# Design review: a minibinder against a DNA glycosylase domain

## The starting design

The starting design is a helical minibinder of 66 residues. Its target is a gammaproteobacterial member of the formamidopyrimidine-DNA glycosylase N-terminal domain superfamily.

Target sequence: MPELPEVETTRRGVEPHVKDQRVKRLLVREGRLRWPIPPDLPGLLQGQRIERVERRAKYLLFHTAAGALLVHLGMSGSLRLVPPSQQPARHDHFDIELAGGNVLRYNDPRRFGCCLWVAHGESHALLENLGP

Starting binder sequence: QSEEERIELAVKILMANRTAVQDREMRKEMIAMFANLLGADYKKVEKGFNKELKKAEKEEAKRKKQ

Predicted structure:
């Protein structure tokens, strides 16, 4: 189960490769998680530049000018950078394809994580209510 | 931050994700998550969310008739 140190390791490992990159596409392979990945989320994220990756408690926030992608790893989730040639595996739920060529891939065999959207004005208020 | 402000925030976040919670039970679960996360009453968040859903439905219907 991802604990705070592992979530922070994920944030640290991911951010240098996604910061200031535009999202080419959010490709949803398996939308079933704790909630279905919102069907309109690919359209909301496409073309957005990721400004930074922030962690609050066990949540990861990928900030853009339009809002933030909110990801929780749940009990079995992992988020890692892969080259575009890496074949997807069972339980790979979604890919964030970046303009620079790398892919941020989410895998969650137990499906307890989440992938949701927070509109721009709400992202700051949400962080004020989460722990460090 | 008052409970009313936390309820309003929860409702705004739920509205941004409303297409993922059209199933009644999944909707209840997401309401419960954000109500708990923000320290707000479940029933008040649910009521506020349902109110905003109805408002959005009316606005969409008005736009289609123009």
């Amino acid at each position: 189960m991802p604990e705070l140190p592992e979530v922070e390791t994920t944030r640290r490992g991911v951010e240098p490769h996604v910061k200031d990159q535009r999202v080419k596409r959010l490709l949803v392979r398996e939308g079933r998680l704790r909630w279905p990945i919102p069907p309109d989320l690919p359209g909301l994220l496409q073309g957005q530049r990721i400004e930074r990756v922030e962690r609050r408690a066990k949540y990861l926030l990928f900030h853009t000018a339009a809002g933030a992608l909110l990801v929780h790893l749940g009990m079995s989730g992992s988020l890692r950078l892969v080259p575009p040639s890496q074949q997807p595996a069972r339980h790979d739920h979604f890919d964030i394809e970046l303009a620079g060529g790398n892919v941020l891939r989410y895998n969650d065999p137990r499906r307890f994580g989440c992938c949701l959207w927070v509109a721009h004005g709400e992202s700051h208020a949400l962080l004020e209510n989460l722990g460090p | 931050q008052s409970e009313e402000e936390r309820i309003e925030l929860a409702v705004k976040i739920l509205m941004a994700n409303r297409t993922a919670v059209q199933d009644r039970e999944m909707r209840k679960e997401m309401i419960a998550m954000f109500a708990n996360l923000l320290g707000a009453d479940y029933k008040k968040v649910e009521k506020g969310f349902n109110k905003e859903l109805k408002k959005a439905e009316k606005e969409e219907a008005k736009r289609k008739k123009q």

All structures and changes in binding described here are computed, not measured.

Two binder helices lie against the target. On helix 1, Leu9, Lys12 and Ile13 gather around target Glu122, Asn17 hydrogen-bonds to the backbone of target Trp117, and Thr19 and Ala20 meet target Asp40 and Pro38. On helix 2, Met26, Glu29, Met30 and Met33 surround Trp35 in a target loop, while Phe34 and Leu37 cover target Tyr59, Leu70, Leu116 and Leu130.

Each mutant is made from, and compared with, the best design so far, called the reference.

## Helix 1 and the polar contacts

The first mutant has arginine in place of Ala20, which rests against target Pro38. Its predicted affinity probably sinks below that of the reference. No reliable pose emerges, but a long, charged side chain may fit poorly where a methyl group meets the proline ring.

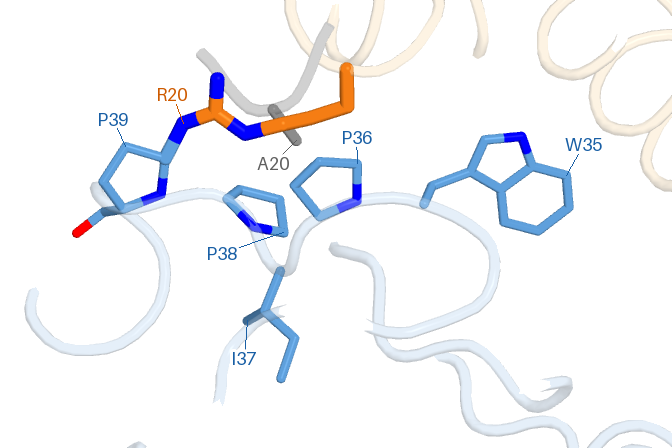
Arginine in place of Ala20 near target Trp35 to Pro39, with the old side chain gray, the new one orange and target residues blue. In every panel, a dashed line is a polar contact in that particular model; only those that persist from model to model count as bonds in the text.

Next come alanine in place of Arg6, which grazes target Asn129, and glutamate in place of Lys12, which lies against target Glu122. After these edits, the binder is predicted to show a loss in affinity. Its placement is uncertain. Repulsion between the new glutamate and target Glu122 is a reasonable guess, though the two edits cannot be separated.

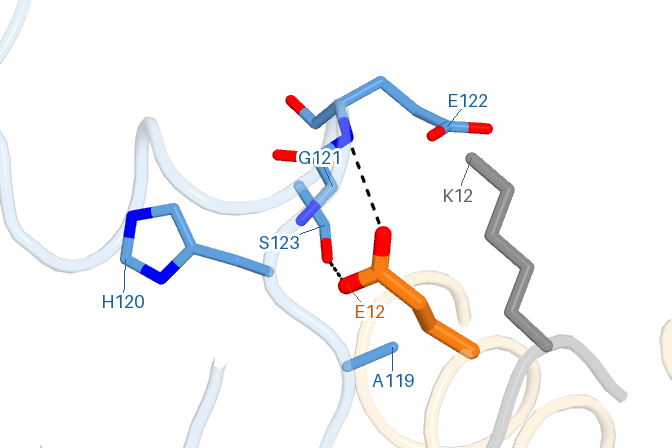
Glutamate in place of Lys12, with target Glu122 and its neighbors.

Another pair puts valine in place of Thr19, a hydrogen-bond partner of target Asp40, and tyrosine in place of Glu29, which leans on target Trp35. With both, the binder is expected to bind less tightly. There is no dependable structure to inspect. Valine lacks the hydroxyl for that bond and tyrosine may crowd the tryptophan, so either could contribute.

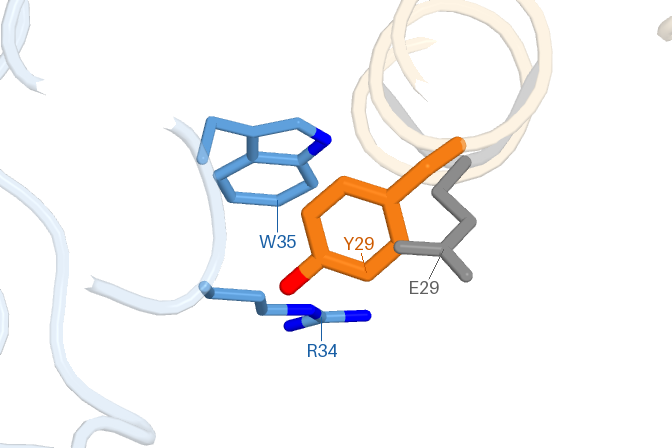
Tyrosine in place of Glu29, overlaid on the earlier pose beside target Arg34 and Trp35.

Arginine in place of Lys12 changes the side chain resting on target Glu122 while keeping its charge. As modelled, the binder plausibly binds the target about the same. Arg12 keeps the contact and adds a salt bridge, which may be worth little in competition with water. The starting design remains the reference.

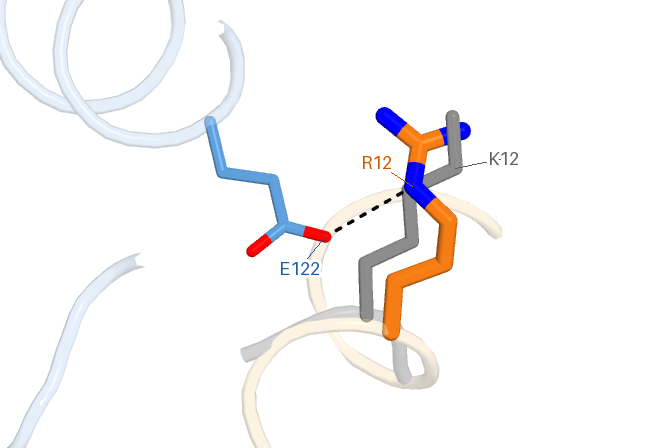
Arginine in place of Lys12 beside target Glu122.

The next mutant combines leucine in place of Lys12, beside target Glu122, with aspartate in place of Asn17, which touches target Pro38, Leu116 and Trp117 and bonds to the Trp117 backbone. The predicted interaction suffers badly, and no pose can be trusted. Aspartate cannot donate a hydrogen bond as the amide can, and it brings charge to a nonpolar patch, although the leucine may share responsibility.

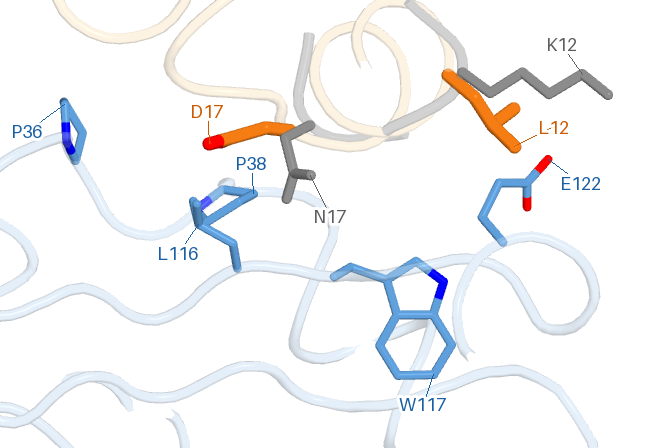
Aspartate in place of Asn17 and leucine in place of Lys12, overlaid on the earlier pose near target Pro38, Leu116, Trp117 and Glu122.

## The target's Trp35 loop and the neighboring strand

Aspartate in place of Glu29 shortens an acidic side chain lying against target Trp35. The computed affinity exceeds that of the reference. Asp29 still touches the tryptophan and now forms a salt bridge with target Arg34, probably because the shorter chain holds its carboxylate in a more suitable spot. The edit is carried forward.

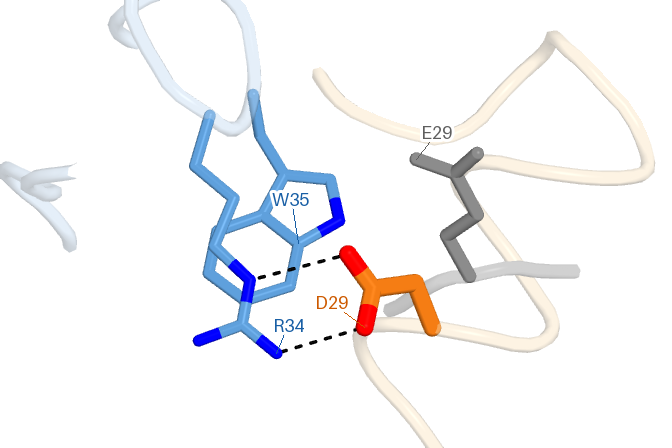
Aspartate in place of Glu29 beside target Arg34 and Trp35.

Glycine in place of Ala16, which brushes target Trp117, comes with serine in place of Lys65, a helix 3 residue with no lasting target contact. This mutant's predicted affinity probably rises above that of the reference. Neither new residue holds a steady contact with the target, so the contacts leave the gain unexplained. Both edits join the reference.

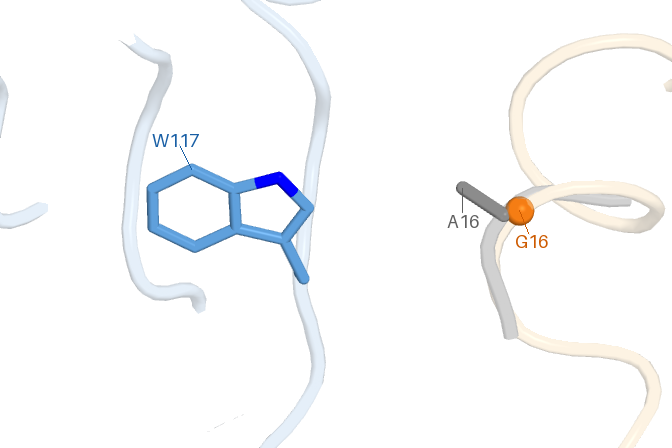
Glycine in place of Ala16 near target Trp117.

The following mutant has aspartate in place of Ala20, next to target Pro38, and isoleucine in place of Met26, which covers target Trp35 and Pro36 and makes a backbone hydrogen bond to the former. After these edits, the binder is predicted to show a large loss in affinity. Asp20 loses its hold on the target, and Ile26 keeps the packing without the hydrogen bond. Binder Met30 also leaves target Leu116, while binder Asn17, Asp29 and Leu37 pick up contacts. Either a charge beside the proline or a branched residue in the helix could disturb the fit.

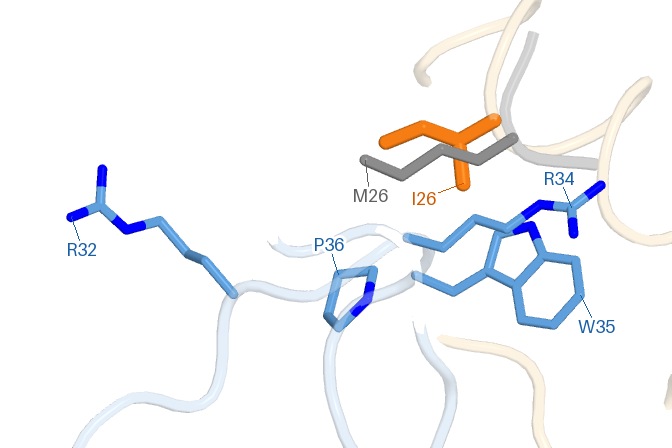
Isoleucine in place of Met26 near target Arg34, Trp35 and Pro36.

Glutamine in place of Met30 alters a side chain that spans target Trp35 and Leu116. With this edit, the binder is expected to bind much less tightly. Gln30 reaches only the tryptophan. Elsewhere, binder Val21 meets that same ring and binder Arg6 leaves target Asn129. A polar amide is probably a poor substitute for methionine between two hydrophobic residues.

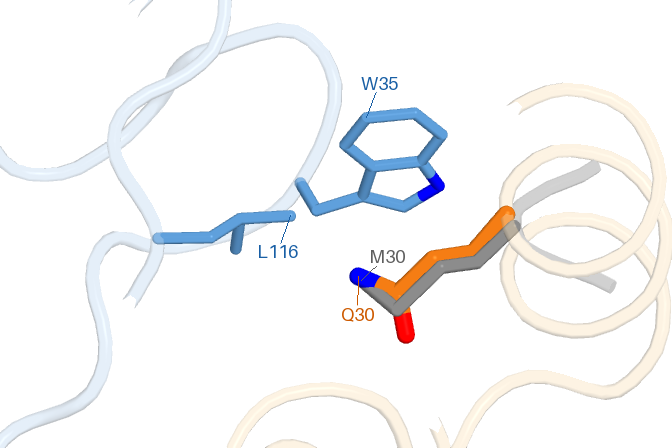
Glutamine in place of Met30, with target Trp35 and Leu116.

Aspartate in place of Asn17 returns, now with asparagine in place of Thr19. In this reference, Asn17 touches target Leu116 and bonds to the Trp117 backbone, while Thr19 skims target Pro38, Pro39 and Asp40. As modelled, the binder plausibly binds the target far worse, and its position is unresolved. Both mutants carrying Asp17 fare badly, which casts suspicion on the loss of the amide, though neither isolates it.

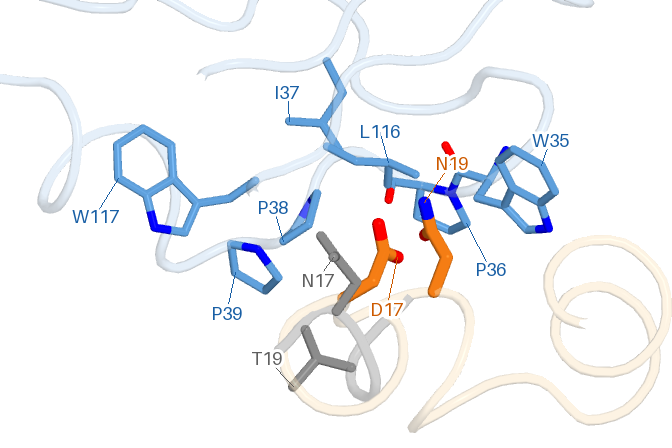
Asparagine in place of Thr19 and aspartate in place of Asn17, overlaid on the earlier pose near target Pro38, Pro39, Leu116 and Trp117.

Alanine in place of Met30 trims the side chain between target Trp35 and Leu116 to a methyl group. The computed interaction suffers heavily. Ala30 keeps only the tryptophan contact, which binder Val21 again joins, and binder Leu9 replaces Leu38 against target Leu126. Alanine and glutamine both lose target Leu116, suggesting that this pose needs length as well as nonpolar character here. Met30 stays.

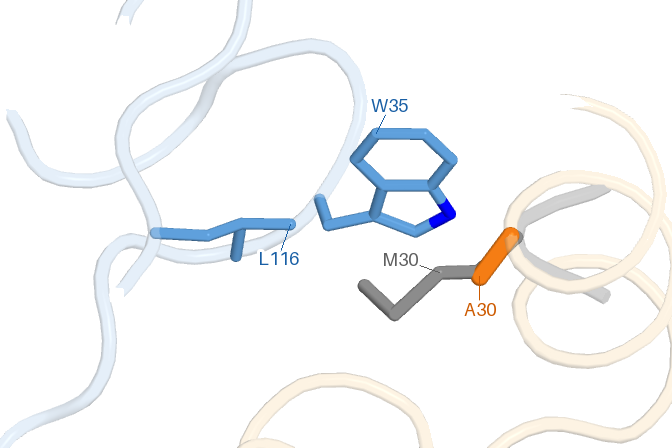
Alanine in place of Met30, with target Trp35 and Leu116.

## The edges of the interface

One mutant carries tryptophan in place of Leu9, which sits on target Glu122 and Ala125, and tyrosine in place of Met26, which sits on target Trp35 and Pro36. The predicted affinity far exceeds that of the reference. Trp9 extends its footprint to target Gly121, and Tyr26 preserves both the packing and the backbone hydrogen bond. Binder Asn17 now lies against target Trp117 and binder Thr19 bonds to target Asp40, while binder Gln1, Arg6 and Leu38 release target Asn129. Broad rings may seat the helices better, but neither edit can take the credit alone. Both are carried forward.

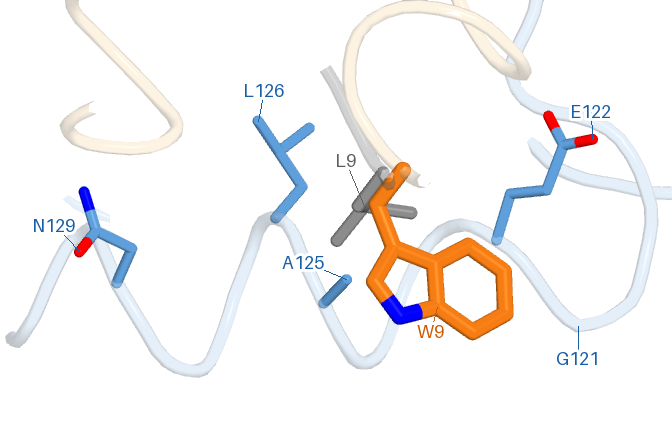
Tryptophan in place of Leu9 near target Gly121, Glu122 and Ala125.

Aspartate in place of Glu8 and lysine in place of Glu25 change two residues with no persistent target contact. The mutant's computed affinity probably stays level with that of the reference. The new side chains also stay clear of the target, which likely explains the result. Neither is kept.

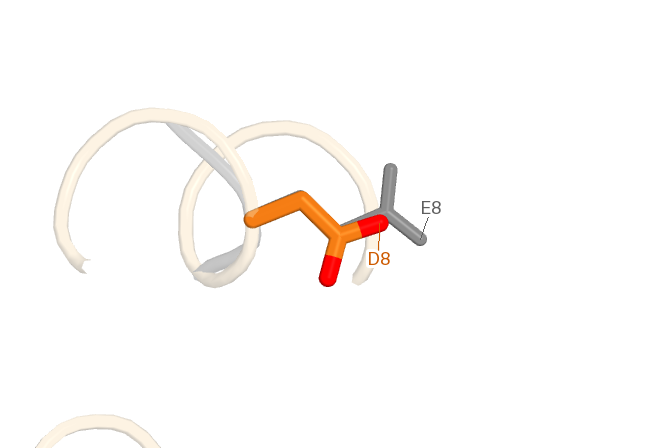
Aspartate in place of Glu8, with no target residue near enough to draw.

Lysine in place of Glu25 then appears alone, reversing a charge outside the contact surface. After this edit, the binder is predicted to show roughly the same affinity as the reference. Lys25 finds no steady partner, which suggests that the previous pair hides no large opposing effects. The reference is unchanged.

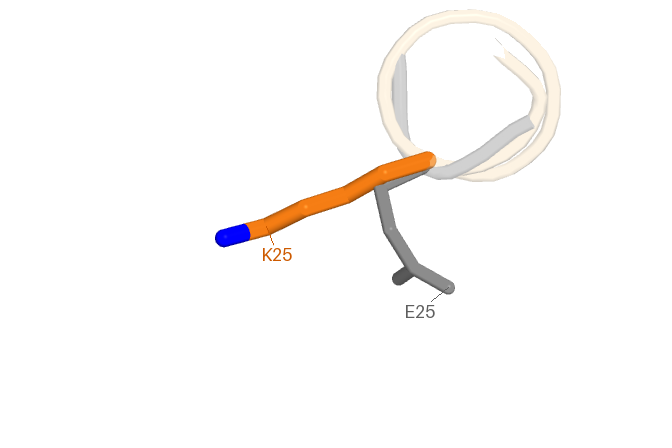
Lysine in place of Glu25, with no target residue within drawing range.

## Around target Leu116

Aspartate in place of Gln1, which lightly touches target Ala125 and Glu128, accompanies arginine in place of Met30, the link between target Trp35 and Leu116. With these edits, the binder is expected to bind about as tightly. It adopts a different pose, however, in which Arg30 hydrogen-bonds to the backbone of target Gly77 and Asp1 has no stable contact. The tie may reflect that alternative arrangement, so it does not show that arginine suits the original site. The edits are not kept.

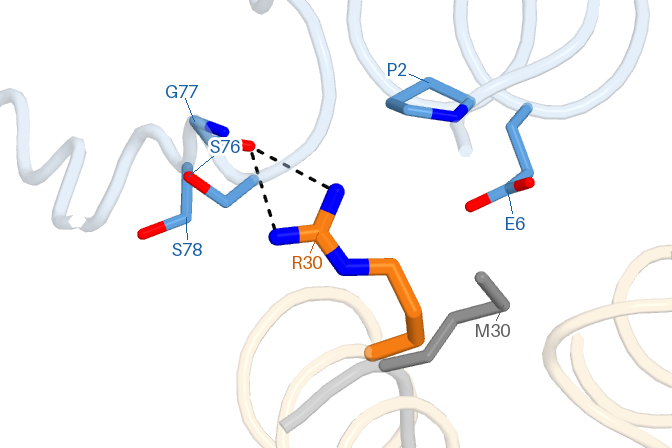
Arginine in place of Met30 near target Ser76, Gly77 and Ser78, with the old binder overlaid on the new pose.

Glutamate in place of Asp29, which pairs with target Arg34 and touches Trp35, comes with glutamate in place of Met30, on target Trp35 and Leu116. By prediction, the binder plausibly binds the target much worse. No credible pose results. The first edit undoes an earlier gain and the second would put an acid against hydrophobic residues, so both may contribute.

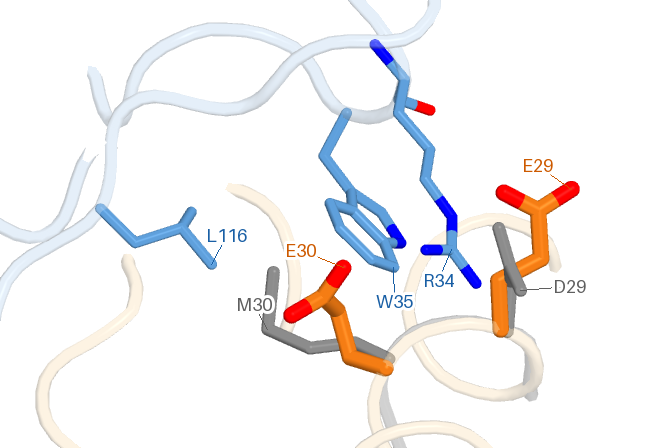
Glutamate in place of both Asp29 and Met30, overlaid on the earlier pose with target Arg34, Trp35 and Leu116.

Tryptophan in place of Asn17 enlarges the residue that lies on target Leu116 and Trp117 and bonds to the latter's backbone. The modelled interaction suffers greatly, and the binder cannot be placed with confidence. The ring is probably too bulky and, like aspartate, unable to reproduce the amide's hydrogen bond.

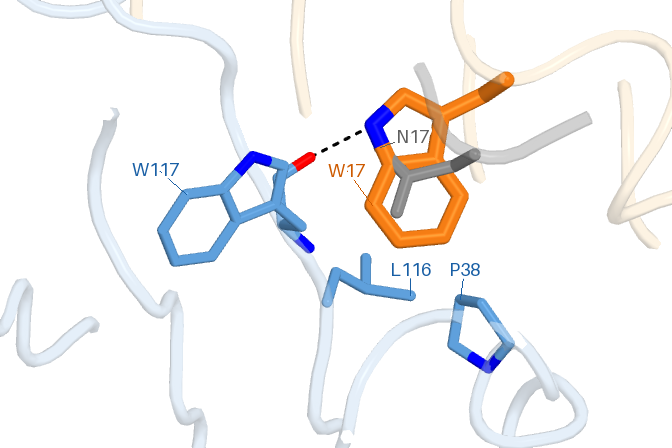
Tryptophan in place of Asn17 near target Pro38, Leu116 and Trp117.

## The interface as a whole

The best design is the mutant that introduces Trp9 and Tyr26, and it also carries Gly16, Asp29 and Ser65. It is predicted to bind far better than the starting design, with a confidently modelled interface.

Final binder sequence: QSEEERIEWAVKILMGNRTAVQDREYRKDMIAMFANLLGADYKKVEKGFNKELKKAEKEEAKRKSQ

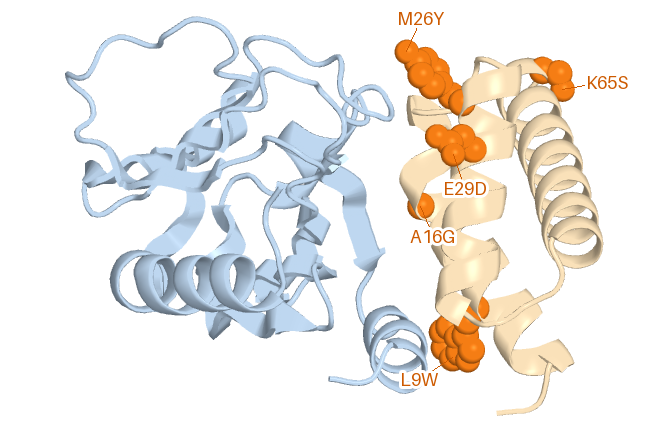
The whole final complex, with the target pale blue, the binder pale orange and side chains that differ from the start as orange spheres.

The predictions favor a hydrophobic center with well-placed polar contacts around it. Binder position 30 wants a long nonpolar side chain, here methionine, reaching both target Trp35 and Leu116. Position 17 wants a compact amide bonded to the backbone of target Trp117. Binder Ile13, Met33, Phe34, Leu37 and Leu38 complete the nonpolar face, although no mutant tests them.

Around that center, the predictions favor aspartate at binder position 29, opposite target Arg34, and the aromatic pair at 9 and 26. They also favor a small residue at 20 and, less certainly, threonine at 19 and a positive charge at 12. Gly16 and Ser65 help as a pair for unclear reasons, while positions 8 and 25 tolerate the edits tried. In this pose, the predictions argue against bulk or negative charge at 17, charged residues at 20, and short or polar side chains at 30.